The target is the HTH-type transcriptional regulator CymR from Lachnospiraceae.

Target sequence: MKISTKGRYGIRLMLSLAINYEKGTLSLKAISKEQQISEKYLEQIINPLMKADLVTSFRGAQGGYILSRHPKEITAGEILRVLEGSLSPVYCVDTPTCPNSDFCASLTLWKKMKDALDDVVDNTTLDIMAREYLENEVGNRGNIIE

Starting binder sequence: GPEDEEIRRIVRGMTKKEAKAVTQLALERGLAKPAAAIPARSPEYAVEAFRELPDPAETLASMLRTVRSQ

The two are predicted to dock like this:
């Protein structure tokens, strides 16, 4: 299974909101600049995230986007399932209509892989990713002489 | 403390609709950190977000009263 561009950019969009969480709203233009993703593409990604109540929009001069929950309460798994649908390595794990499902030894392997992936993404929160990003940024900046 | 517990009580009692309206009001008042914390209706994060204000519990209570009066 391969995470799509939509999934990867969706994680980066949500990461920008998490990093800037305490600053109030963040505009698509600001996210576009920070993440180097076009505003047009960000609009495509943010709409399903809003429908899933992961992001909330606000109007006015102070308008923009805010996470609907604290970064500690939003997992990578939630984001990816909204944007990718199933995270299963093969179709037959989700839809056990395969004629060989009762006797397929490889199905056990695929279920184990799905369970491992689910465990990783469902225990990886936005605050963990934001903290790791900021720690890497500080380390990288420490290596860059002004 | 008693002020922190009052914030927790207020946050627990807000509906989702009220939280969105209070968030909008906080943004209009330039209270960026409180505004970020209110949508989740998380008492823990609201206490932290309002801590630096002069009168944290009254500020939140006043905003909620304003929203409810409309």
């Amino acid at each position: 299974m391969k995470i799509s561009t939509k999934g990867r950019y969706g994680i980066r969009l949500m990461l920008s909101l998490a990093i800037n969480y305490e600053k109030g709203t963040l505009s698509l233009k600001a996210i576009s600049k920070e993440q180097q993703i076009s505003e047009k593409y960000l609009e495509q990604i943010i709409n399903p995230l809003m429908k899933a109540d992961l992001v909330t929009s606000f109007r006015g001069a102070q308008g923009g986007y805010i996470l609907s929950r604290h970064p500690k309460e939003i997992t990578a798994g939630e984001i990816l399932r909204v944007l990718e649908g199933s995270l299963s390595p093969v179709y037959c794990v989700d839809t056990p209509t395969c004629p060989n499902s009762d006797f397929c030894a490889s199905l056990t392997l695929w279920k184990k892989m799905k369970d491992a992936l689910d465990d990783v993404v469902d225990n990886t929160t936005l605050d963990i990713m934001a903290r790791e990003y900021l720690e890497n940024e500080v380390g990288n900046r420490g290596n860059i002489i002004e | 403390g008693p002020e922190d517990e009052e914030i927790r009580r207020i946050v627990r009692g807000m509906t989702k609709k009220e939280a969105k309206a209070v968030t909008q009001l906080a943004l209009e008042r330039g209270l960026a950190k409180p505004a970020a914390a209110i949508p989740a209706r998380s008492p823990e994060y609201a206490v932290e977000a309002f801590r630096e204000l002069p009168d944290p519990a009254e500020t939140l209570a006043s905003m909620l009263r304003t929203v409810r009066s409309q």

Every structure and binding outcome here comes from prediction, not measurement.

What happens when the binder takes Leu27→Tyr in helix 2, Ala32→Thr in helix 3 and Tyr45→His in helix 4?

Result: Computed binding goes down, and the starting design remains the running best. Originally, Leu27 rests against the target's Thr25, Phe58 and Ile66, Ala32 against its Lys23, and Tyr45 against its His70. The variant has no reliable placement, so its contacts are unknown and no single edit can be blamed.

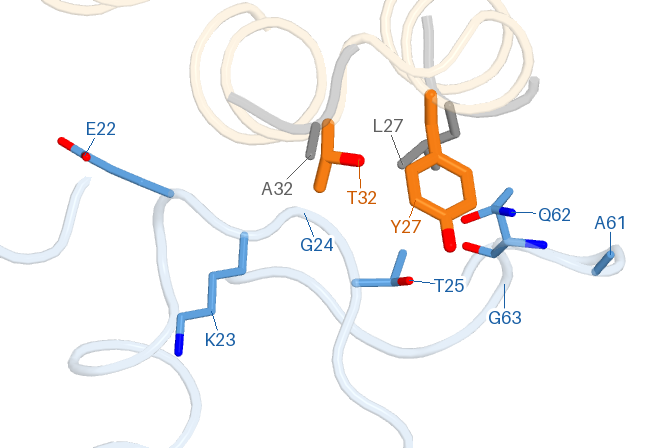
Leu27→Tyr and Ala32→Thr are overlaid on the earlier pose, with old side chains gray, new ones orange and target residues, including Lys23 and Thr25, blue. Only one of the repeated predictions is pictured each time, with dashes for its possible hydrogen bonds; the text counts only contacts that most of the models share.

How does the binder fare with Ala32→Leu and Ala36→Ile, both in helix 3?

Result: It is predicted to bind worse, and both edits are dropped. Ala32 lies against target Lys23, while Ala36 touches target Tyr21 and hydrogen-bonds to it through the backbone. Larger side chains may hold the helix too far away, though the new pose is too uncertain to confirm this.

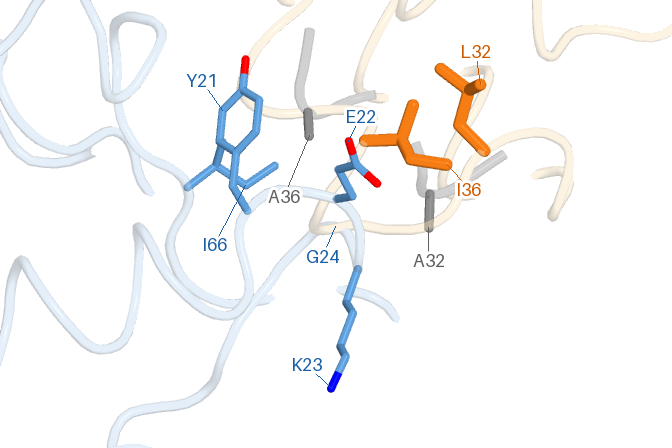
Ala32→Leu and Ala36→Ile are laid onto the earlier pose near target Tyr21, Glu22 and Lys23.

What follows from Lys16→Ala in helix 2, with Ala37→Leu and Ala40→Leu in helix 3?

Result: The predicted effect is negative, so the running best stands. Alanine cannot keep the salt bridge from Lys16 to target Asp53. The leucines add bulk where Ala37 grazes target Tyr21 and Ala40 meets target Arg69. Lost charge or crowding could be responsible, but no dependable pose emerges.

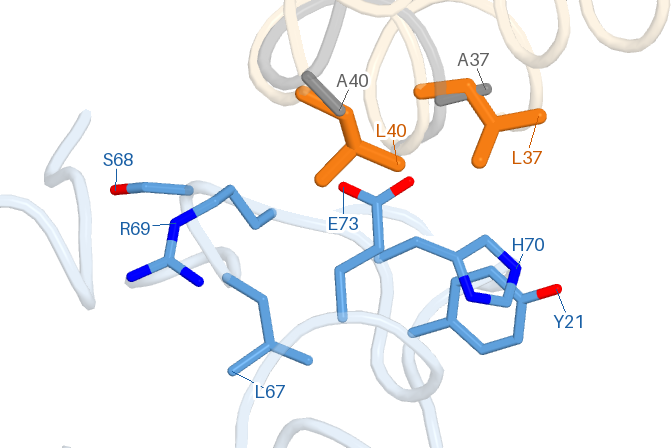
Ala37→Leu and Ala40→Leu appear with target Tyr21, Arg69 and His70.

What does Gln24→Asp in helix 2 do on its own?

Result: The modelled interaction gets weaker, and glutamine stays. Gln24 lies against target Phe58 and hydrogen-bonds to the backbone of target Arg59. The variant cannot be placed with confidence, but aspartate is shorter, charged and lacks an amide donor, so it plausibly serves neither role.

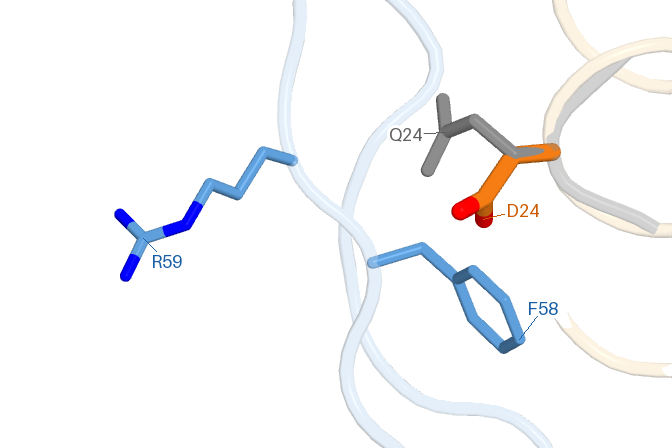
Gln24→Asp is superimposed on the earlier pose beside target Phe58 and Arg59.

What about Tyr45→Arg in helix 4 together with Ser69→Glu in helix 5?

Result: This pair lowers computed binding and is set aside. Tyr45 leans on target His70, whereas Ser69 has no lasting contact with the target. With two edits and no trustworthy new pose, the cause stays open.

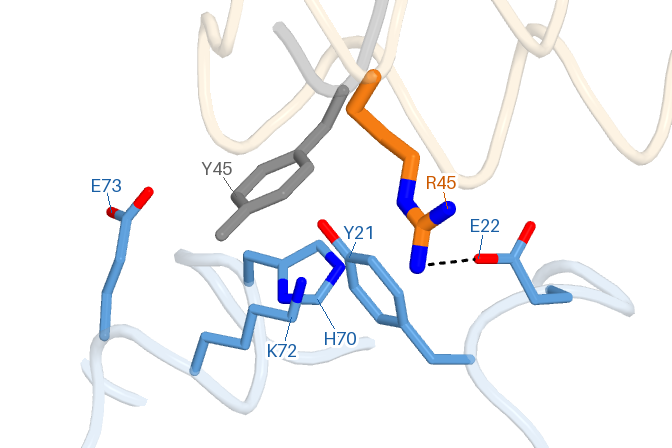
Tyr45→Arg is shown with target His70, Lys72 and Glu73.

How does the single edit Leu27→Gln in helix 2 play out?

Result: The variant is predicted to bind worse, so leucine is retained. Leu27 sits on a largely nonpolar patch formed by target Thr25, Phe58 and Ile66. A polar amide is costly to bury without hydrogen-bond partners, a likely explanation even though glutamine's own placement is unresolved.

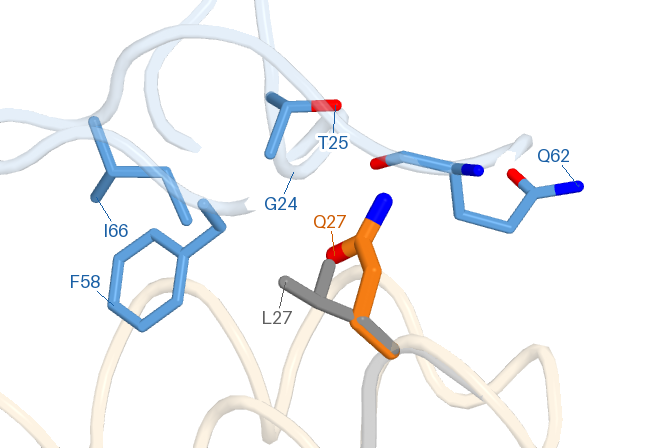
Leu27→Gln is laid onto the earlier pose among target Thr25, Phe58 and Ile66.

What comes of combining Thr23→Trp and Gln24→Asp in helix 2?

Result: Computed binding falls, and neither edit is kept. Both original residues touch target Phe58, and the variant finds no convincing pose. Since Gln24→Asp is unfavorable alone, this shows only that tryptophan fails to rescue it.

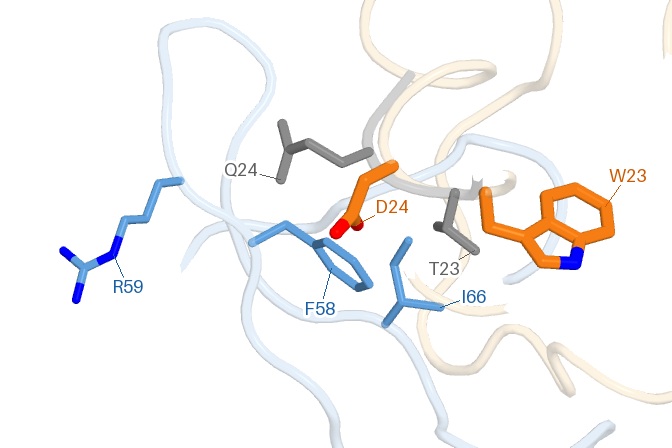
Thr23→Trp and Gln24→Asp are overlaid on the earlier pose by target Phe58, Arg59 and Ile66.

How does the binder respond to Ala36→Ser in helix 3 and Tyr45→Arg in helix 4?

Result: The modelled interaction gets stronger, and this variant becomes the running best. Ser36 preserves alanine's packing and backbone hydrogen bond with target Tyr21. Arg45 still rests on target His70 and adds a salt bridge to target Glu73, although it approaches the like charge of target Lys72. The salt bridge is a tempting explanation, but neither edit is isolated, and the same arginine paired with Ser69→Glu is unfavorable.

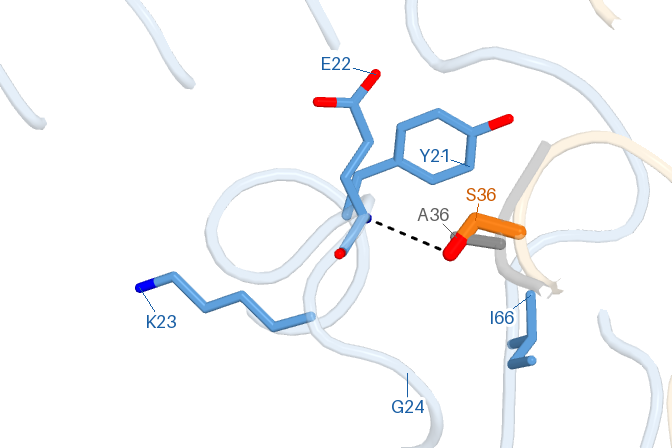
Ala36→Ser is shown beside target Tyr21, Glu22 and Lys23.

What is the effect of Leu27→Phe in helix 2 with Ala32→Leu in helix 3?

Result: The predicted effect is negative, and both edits are discarded. Leu27 fits against target Thr25, Phe58 and Ile66, and Ala32 against target Lys23. Both replacements are nonpolar but larger, which suggests a size limit at one site or both. No reliable pose is available to check.

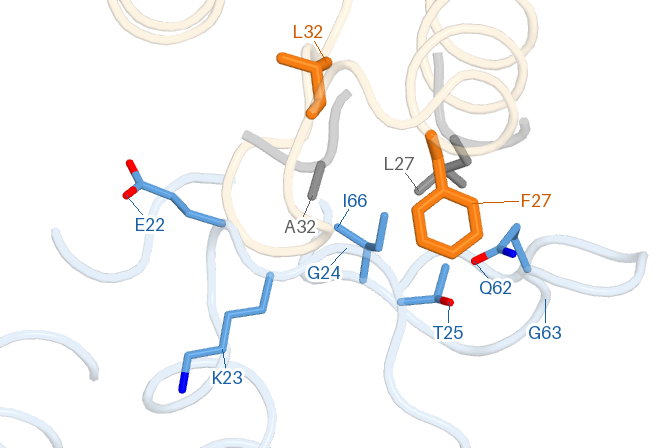
Leu27→Phe and Ala32→Leu are superimposed on the earlier pose near target Lys23, Thr25 and Ile66.

What does Lys20→His in helix 2 do on its own?

Result: Computed binding goes up sharply, and His20 joins the running best. Lys20 lies against target Thr56 and Phe58. Histidine keeps the Phe58 contact and gains a hydrogen bond to the backbone of target Ser57. Its compact ring seems suited to this strand, offering both a flat packing surface and a hydrogen-bonding nitrogen. Elsewhere, binder Arg45 is no longer close to target Lys72, which may ease repulsion.

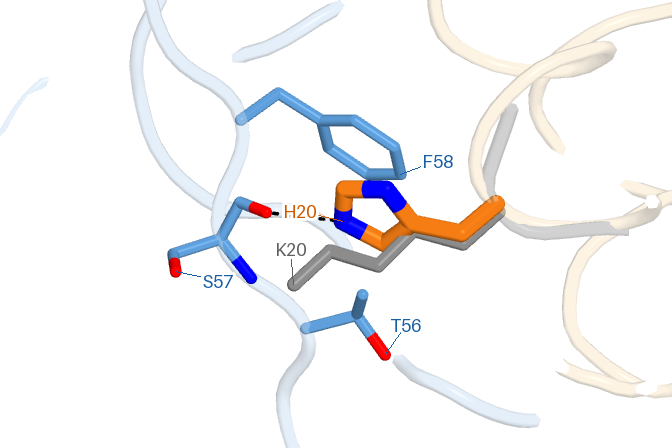
Lys20→His appears with target Thr56, Ser57 and Phe58.

What happens with His20→Val, Ala37→Leu and Arg45→Ser, in helices 2, 3 and 4?

Result: The modelled interaction gets much weaker, leaving the running best unchanged. Val20 touches target Thr56 and Phe58 but lacks histidine's hydrogen bond to target Ser57. Ser45 gives up arginine's contacts with target His70 and Glu73, and position 37 merely brushes target Gly24 instead of Tyr21. The binder also sits differently, perhaps because it has lost polar anchors on separate helices.

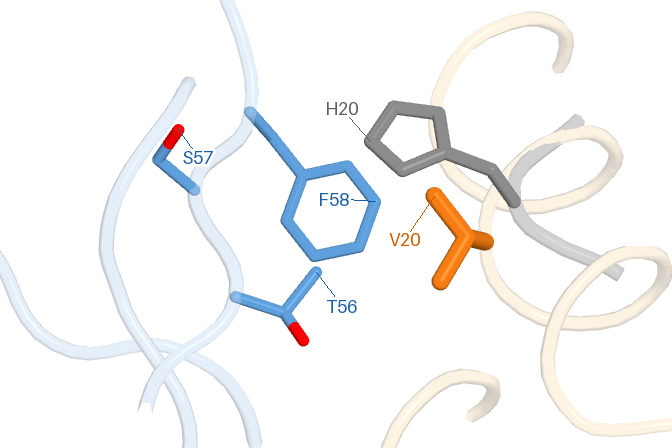
His20→Val is shown against target Thr56, Ser57 and Phe58.

Where do Thr23→Trp in helix 2 and Ser36→Val and Ala40→Leu in helix 3 lead?

Result: The variant is predicted to bind far worse and is not carried forward. In the running best, Thr23 meets target Phe58, Ser36 meets target Tyr21 and Glu22, and Ala40 meets target Arg69. Each edit enlarges a small contact residue, so crowding is a reasonable guess, but the new arrangement is uncertain.

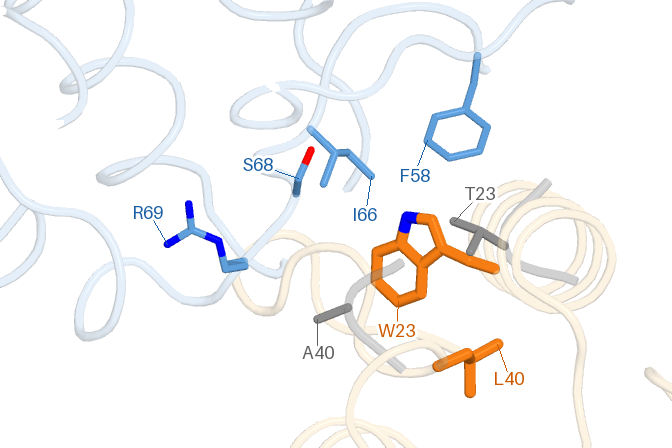
Thr23→Trp and Ala40→Leu are laid onto the earlier pose with target Phe58, Ile66 and Arg69.

How does the single edit Ala37→Glu in helix 3 fare?

Result: Computed binding drops steeply, so alanine stays. Ala37 only skims target Tyr21, yet with glutamate the binder has no well-defined pose. Repulsion from nearby target Glu22 is possible. So is a lack of room, which would also fit the unfavorable variants containing Leu37.

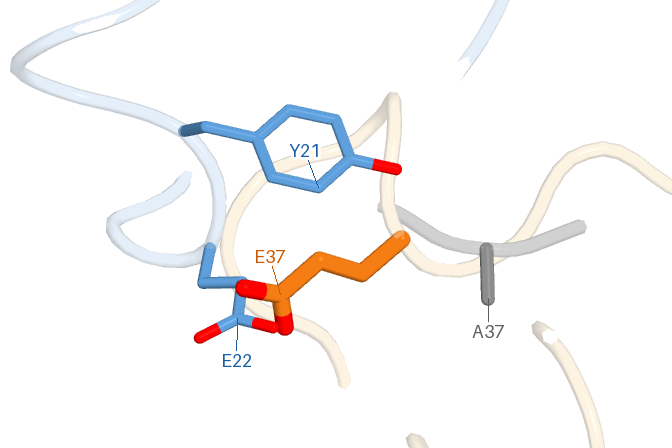
Ala37→Glu is overlaid on the earlier pose next to target Tyr21 and Glu22.

What follows from Thr59→Phe in the binder's helix 5?

Result: The predicted effect is strongly negative, and the edit is dropped. Neither residue makes steady contact with the target, although binder Ser36 loses its packing against target Glu22. The contacts do not explain so large a change.

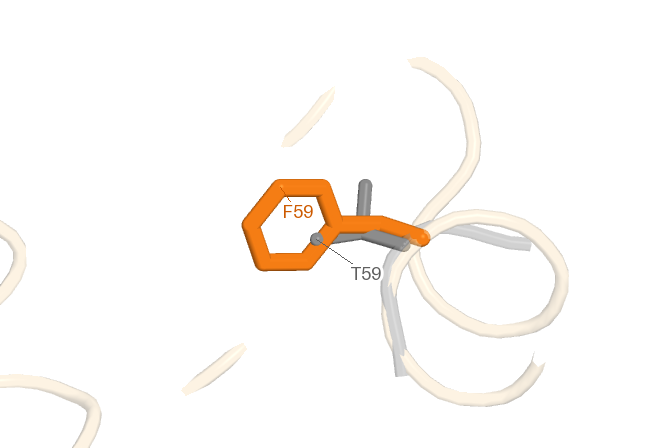
Thr59→Phe is shown with the old binder laid onto the new pose and no target residue near enough to draw.

What comes of Pro2→Arg and Ile7→Leu in helix 1, plus Pro39→Val in helix 3?

Result: This variant is predicted to bind better, and all three edits enter the running best. Positions 2 and 7 have no steady target contact before or after. Pro39 only grazes target Thr56, Phe58 and Ser68, whereas Val39 settles against Thr56 and Phe58, while binder Ala40 loses its contact with target Arg69. Fuller nonpolar packing by valine is a plausible cause, and removing a proline may help the helix, but the helix 1 edits could also contribute.

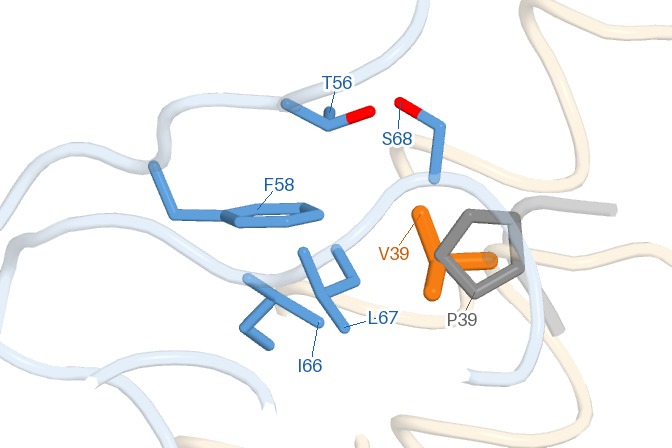
Pro39→Val appears with target Thr56, Phe58 and Ser68.

How does the binder respond to Leu31→Asn in a loop and Ala32→Gly in helix 3?

Result: The modelled interaction becomes far weaker, and neither edit is kept. Position 31 has no steady target contact in either form. Ala32 rests on target Lys23, but Gly32 only brushes target Gly24. Binder Lys33 and Ser36 lose their packing on target Glu22, and Val39 trades target Thr56 for Ser68. A new salt bridge from Arg45 to target Glu22 does not compensate. Glycine may loosen helix 3, though its effect cannot be separated from asparagine's.

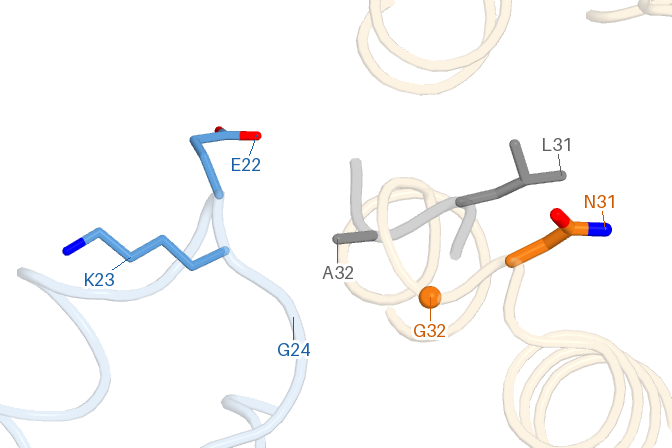
Leu31→Asn and Ala32→Gly are shown near target Glu22, Lys23 and Gly24.

The overall best design carries Pro2→Arg, Ile7→Leu, Lys20→His, Ala36→Ser, Pro39→Val and Tyr45→Arg. It is predicted to bind far better than the start, with a confidently modelled interface.

Final binder sequence: GREDEELRRIVRGMTKKEAHAVTQLALERGLAKPASAIVARSPERAVEAFRELPDPAETLASMLRTVRSQ

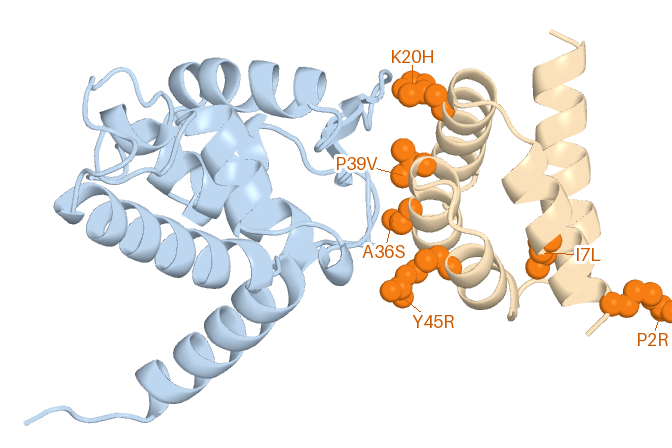
The whole final complex shows the target in pale blue and the binder in pale orange, with side chains that differ from the start as orange spheres.

The predictions favor a binder that surrounds target Phe58 with moderately sized side chains and hydrogen-bonds to the neighboring backbone. Binder His20, Thr23, Gln24, Leu27 and Val39 all touch that ring. His20, the only improvement traced to a single edit, bonds to the backbone of target Ser57, and Gln24 to that of target Arg59. Positions 27 and 39 appear to suit aliphatic side chains.

Along the target loop from Tyr21 to Gly24, the predictions favor small binder residues: alanine at 32 and 37, and serine or alanine at 36. Long, positively charged side chains complete the interface. Lys16 pairs with target Asp53, Lys33 lies against target Glu22, and Arg45 packs against and hydrogen-bonds to target His70 in the final model.

The single edits to avoid in the binder are aspartate at 24, glutamine at 27, glutamate at 37 and phenylalanine at 59, even though the last has no steady target contact. Added bulk at 23, 27, 32, 36 or 40, and glycine at 32, also look unfavorable, although that evidence comes only from combined edits.